# Shaping a minibinder against a ProQ/FinO domain

The starting design is a 65-residue minibinder with three helices and an acidic tail, set against a ProQ/FinO domain-containing protein from Escherichia coli.

Target: MLLPVKKKKKRRRFPRQPHWTHEFTHDCVEKVKSLFPHLRAEGGGFLPLKIGITNDFAAFLTEHPETELTLDEWSCAISCITTRQVYLQRTAVAGIPRYGLDGLPAGQVSECDALNARRWLAVREQQKLKMKTMQEQSASTEKTER

Starting design: SDEDDMIDEVFDFMMELLALSSDPDDAEEALEKLLDMRGFDDDTREALIHMFRRLMGGGDDDDDD

Helices 1 and 3 meet around the target's Trp120 and Val123, while acidic residues of helix 2 face a loop bearing the target's Arg13 and Arg16. Every structure here, and every gain, loss or tie, is a computational estimate rather than a measurement.

Each candidate is compared with the parent sequence, the best design so far. Changed residues belong to the binder, and the partners they touch belong to the target.

## The charged rim and the helical core

Asp8 and Asp25 form salt bridges with Arg119 and Arg16, Glu32 hydrogen-bonds to the Arg13 backbone, and Gly59 grazes Arg124. Would Asp8Glu + Asp25Tyr + Glu32Lys + Gly59Asp be expected to raise or lower binding? Lower it, most likely. No reliable pose emerges. Losing two acids beside an arginine-rich loop may be the cost, though no change is tested alone.

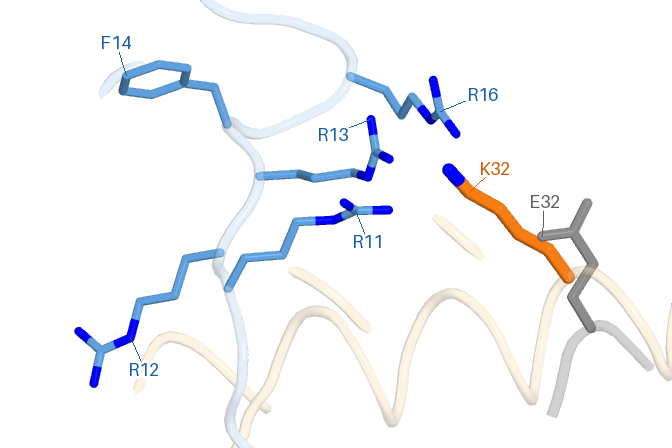
Glu32Lys near target Arg13, Phe14 and Arg16, with the old side chain gray, the new one orange and the target blue. The close-ups each come from a single predicted structure, whose polar contacts are dashed; the text follows the consensus of the predictions, so the two can differ.

In the tail, Asp63 pairs with Arg84 and Asp65 brushes Gly44. Should we expect Asp63Tyr + Asp65Gln to boost binding? No, expect a decline. The binder cannot be placed with confidence, perhaps because the tail gives up negative charge.

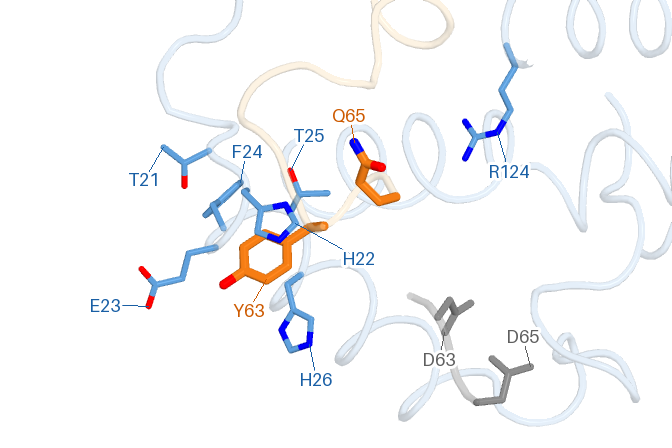
Asp63Tyr + Asp65Gln, laid onto the earlier pose, near target His22, His26 and Arg124.

Leu55, in helix 3, rests on Trp120, Val123 and Arg124. Is the Leu55Val version predicted to be a better binder? Yes, and it becomes the parent sequence. Valine keeps those partners and adds Gln127, while the binder's Asp42 gains a salt bridge to Arg13. The shorter side chain may let the helix settle more snugly.

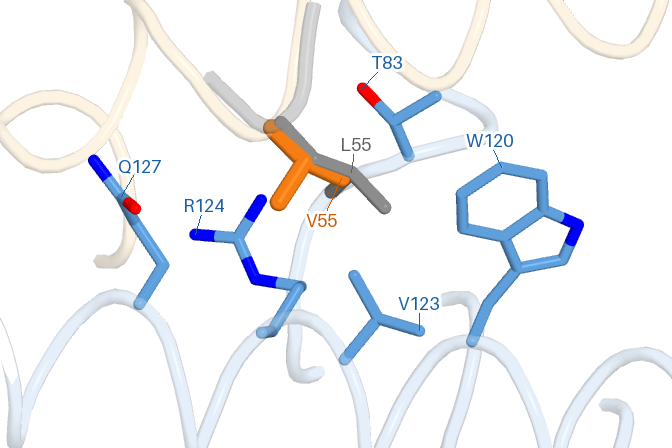
Leu55Val among target Trp120, Val123, Arg124 and Gln127.

Phe11 lies against Arg119, Trp120 and Val123, Arg45 meets Phe14, and Phe52 skims Trp120. Arg54 hydrogen-bonds to Thr25, Ser79 and the Cys76 backbone. Which way does predicted affinity move with Phe11His + Arg45Met + Phe52Thr + Arg54Val? Sharply downward. No dependable pose remains, plausibly because hydrophobic packing and a hydrogen-bond network are disrupted together.

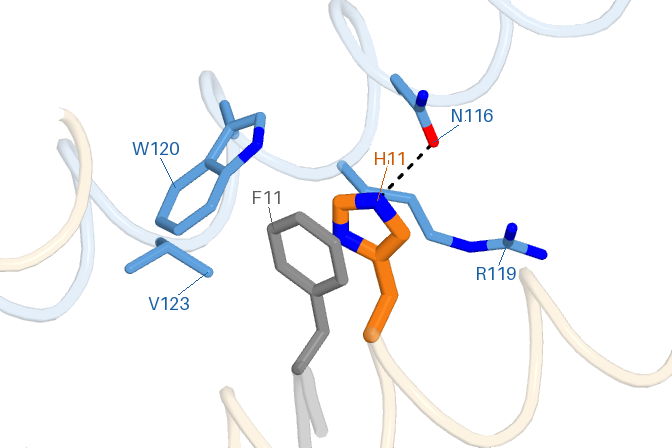
Phe11His beside target Arg119, Trp120 and Val123.

## Helix 2 and the acidic tail

The binder's Lys33, in helix 2, has no steady partner. Would Lys33Arg be expected to raise or lower binding? Lower it, and by a lot. The pose becomes uncertain, which the contacts do not explain, especially as the charge is unchanged.

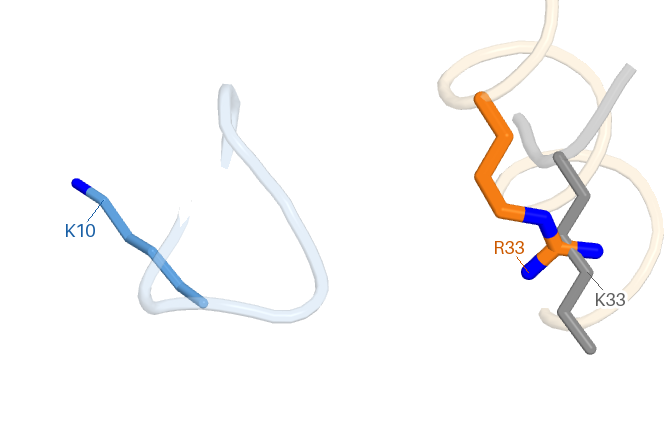
Lys33Arg with target Lys10.

Met15 sits on Ala122, Val123 and Gln126, and Ser22 grazes Lys130. Lys33 and, by now, Asp63 lack steady partners. Should we expect a boost from Met15Val + Ser22Pro + Lys33Arg + Asp63Tyr? Yes, a large one, and all four are carried forward.

Val15 keeps Val123 and Gln126, Pro22 still grazes Lys130, and Arg33 sits near the like-charged Arg11. Tyr63 now packs against His26, and the binder's His50 and Phe52 reach Trp20 and Val123. The added packing may explain the gain, but credit cannot be divided here. Two of these changes appeared in losing candidates, so context matters.

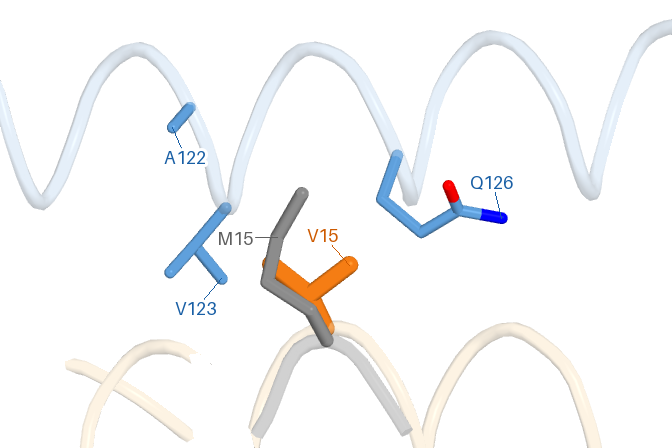
Met15Val beside target Ala122, Val123 and Gln126.

Arg45 and Glu46 lean on Phe14, while Asp61 touches Arg84 and Asp64 forms a salt bridge with it. Is the Arg45Ile + Glu46Asp + Asp61Glu + Asp64Gln version predicted to bind better? No, far more poorly. It finds no trustworthy pose, possibly because the holds on Phe14 and Arg84 are disturbed at once.

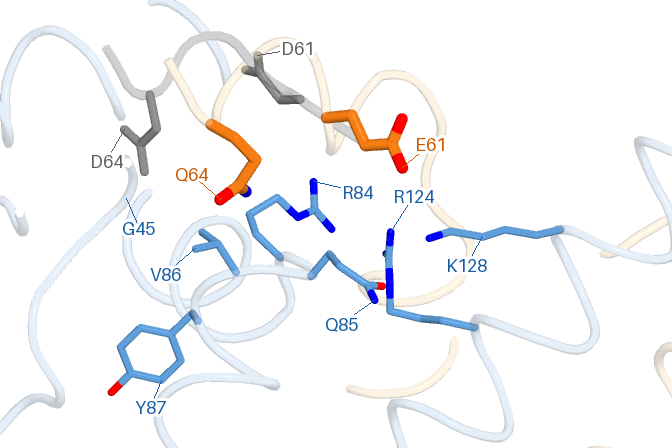
Asp61Glu and Asp64Gln near target Arg84, Gln85 and Arg124.

## Around the target's Arg119, Trp120 and Ser79

Asp8, in helix 1, pairs with Arg119. Where does computed affinity go with Asp8Ala? Downward. Alanine hardly reaches the arginine, and the binder's Ile7 loses it too. Although the binder's Met56 gains Gln127, the salt bridge seems to matter more.

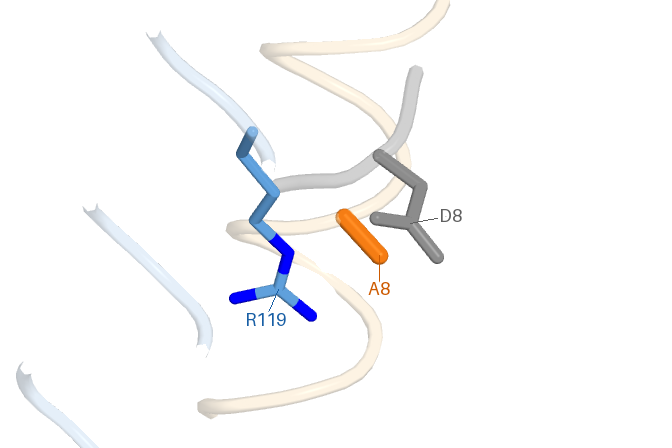
Asp8Ala facing target Arg119.

Phe52 now packs against Trp120 and Val123. Would Phe52Met be expected to raise or lower binding? Lower it steeply. The binder has no clear placement, suggesting that a flexible hydrophobic chain cannot stand in for this flat, rigid ring.

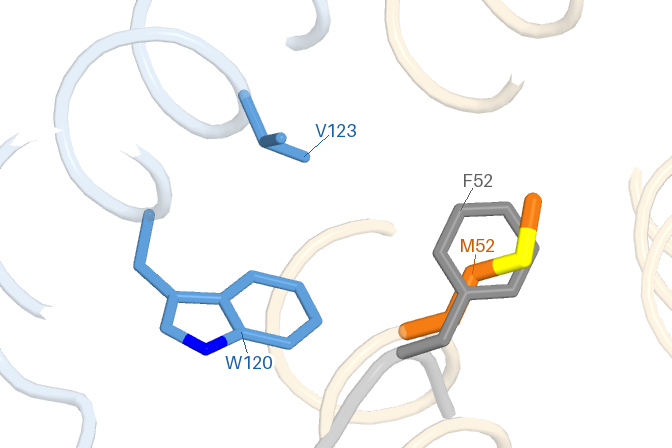
Phe52Met near target Trp120 and Val123.

His50 rests on Trp20 and hydrogen-bonds to Ser79, while Gly59 has no steady partner. Should we expect His50Thr + Gly59Ala to boost binding? Yes, a boost is likely, and both join the parent sequence. Thr50 only brushes Ser79 and Ala59 finds no lasting partner, though the binder's Leu18 gains Val123. These contacts do not readily explain the improvement.

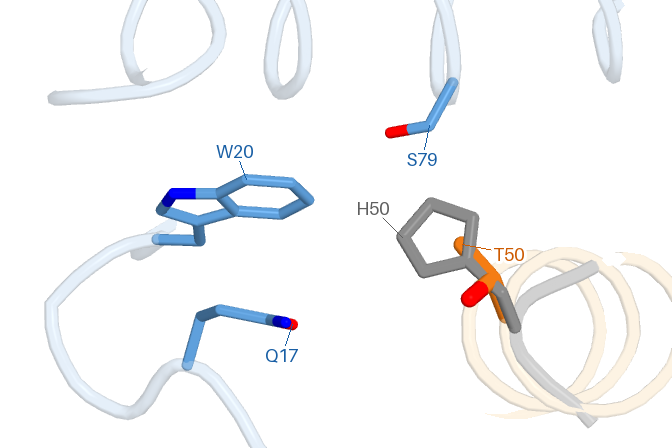
His50Thr near target Gln17, Trp20 and Ser79.

## The Phe14 patch and the tail

Glu46 lies on Phe14 and Thr50 grazes Ser79. Asp61 and Asp65 now form salt bridges with the target's Arg124 and Lys33. Is the Glu46Asp + Thr50Phe + Asp61Glu + Asp65Gln version a better binder in the prediction? No, a much poorer one. Phe50 packs against Phe14, Trp20 and Ser79, but Asp46 nearly loses Phe14, both salt bridges vanish, and the binder's Arg54 lets go of Thr25. Those losses probably outweigh the new packing.

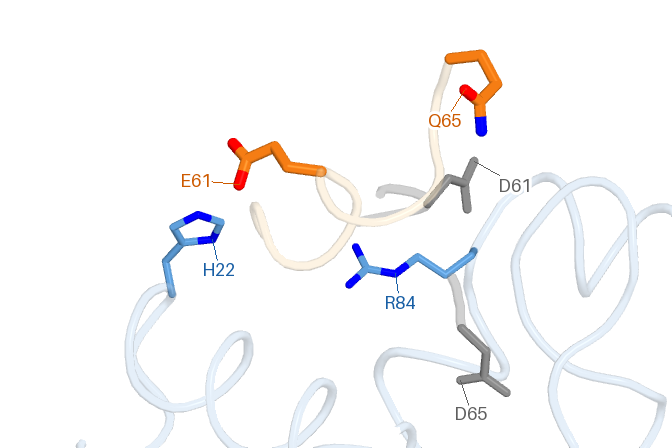
Asp61Glu and Asp65Gln near target His22 and Arg84, with the old binder laid onto the new pose.

Glu46 still rests on Phe14. Glu32 just reaches Arg12 and Phe14, Met56 skims Gln127, and Asp64 brushes the target's Lys33 and Arg84. Which way does modelled affinity move with Glu32Gln + Glu46Asn + Met56His + Asp64Glu? Far downward. Asn46 keeps Phe14, His56 makes a backbone hydrogen bond with Gln127, and the other two remain marginal. The contacts say little, but removing two negative charges may hurt against so basic a target.

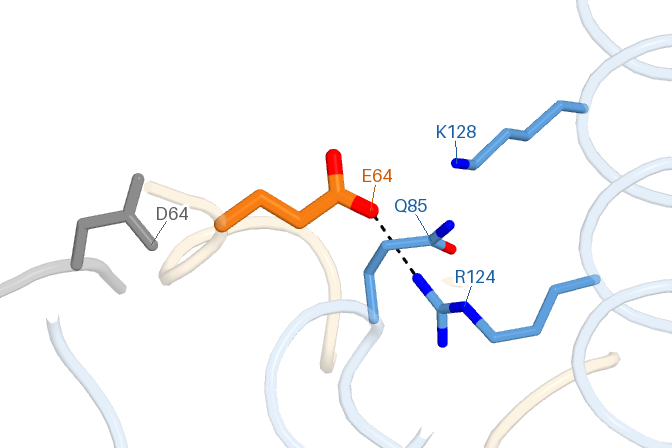
Asp64Glu near target Gln85, Arg124 and Lys128, with the old binder laid onto the new pose.

Asp42, in helix 3, now makes only glancing contact with Phe14. Would Asp42Leu be expected to raise or lower binding? Neither; it likely leaves binding about the same, so the parent sequence stays. Leucine does pack against Phe14, perhaps just offsetting the lost charge.

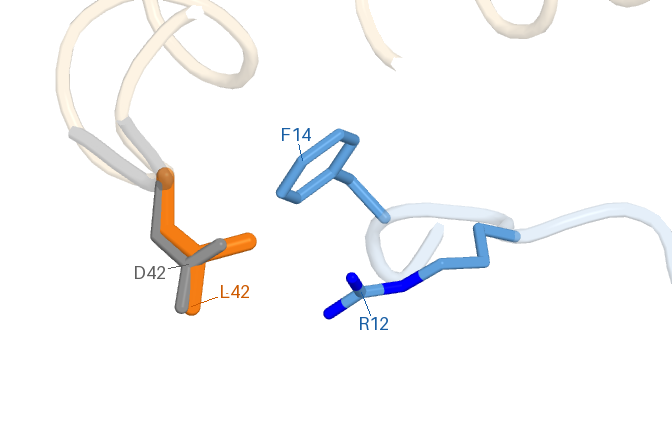
Asp42Leu beside target Arg12 and Phe14.

## The Val123 face and the His26 patch

Leu18 covers Val123, Gln126 and Gln127, while Pro24 grazes Arg16. Should we expect a boost from Leu18Val + Pro24Asn? No, expect a decline. Val18 gains a backbone hydrogen bond with Lys130, and Asn24 brushes Gln127. But both Val18 and the binder's Val55 lose Val123, and Arg54 loses the target's Thr25 and Cys80, suggesting a looser core.

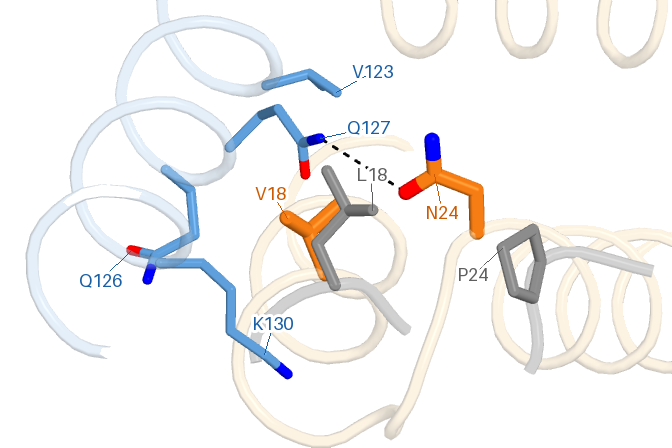
Leu18Val + Pro24Asn with target Val123, Gln126, Gln127 and Lys130.

Phe52 currently sits against Val123. Is the Phe52Tyr version predicted to be the better binder? No, it is far poorer. Tyrosine packs against Trp120 instead, and the binder's Arg54, Val55 and Asp61 lose Thr25, Gln127 and Arg124, respectively. Taken with the methionine result, this suggests a site that needs phenylalanine's shape and has little room for a hydroxyl.

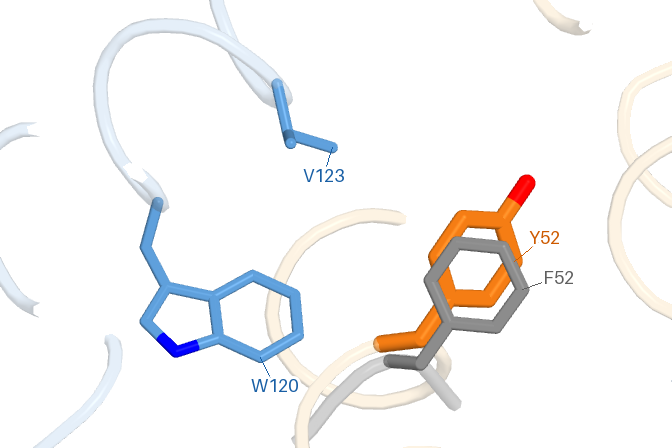
Phe52Tyr beside target Trp120 and Val123.

Tyr63 lies against His26 and makes a backbone hydrogen bond with Arg84. Where does predicted affinity go with Tyr63Asp? Sharply downward. The restored aspartate has no steady partner. This single change shows that tyrosine matters in this background, probably by anchoring a mobile tail.

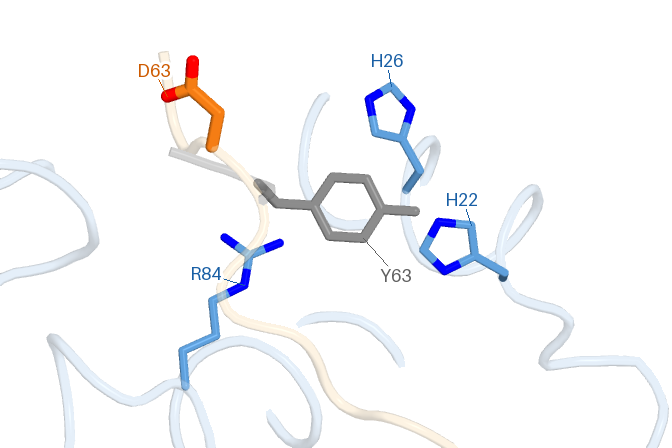
Tyr63Asp near target His22, His26 and Arg84.

## What the target favors

The best design overall carries Met15Val + Ser22Pro + Lys33Arg + His50Thr + Leu55Val + Gly59Ala + Asp63Tyr. It is predicted to bind far better than the start, with a confidently modelled interface.

Final design: SDEDDMIDEVFDFMVELLALSPDPDDAEEALERLLDMRGFDDDTREALITMFRRVMGGADDDYDD

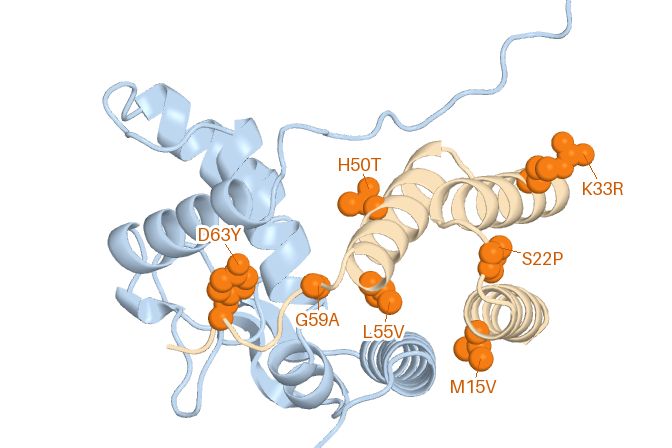
The final complex, with the target pale blue, the binder pale orange and side chains that differ from the start as orange spheres.

The predictions favor a close-fitting hydrophobic core over the target's Trp120 and Val123, built from the binder's Phe11, Met14, Val15, Leu18, Leu48, Met51, Phe52 and Val55. Single changes support phenylalanine at 52 and the compact valine at 55.

Around that core, they favor acids facing basic residues: the binder's Asp8 with Arg119, Asp25 and Glu28 with Arg16, Glu29 with Arg13, Asp61 with Arg124, and Asp65 with the target's Lys33. The binder's Arg54 supplies hydrogen bonds to Thr25, Cys76 and Ser79, though it is never changed alone, and position 63 favors tyrosine against His26.

The predictions argue against methionine or tyrosine at 52, removing the acid at 8, returning 63 to aspartate, and gaining contacts at the edge at the expense of core packing or salt bridges.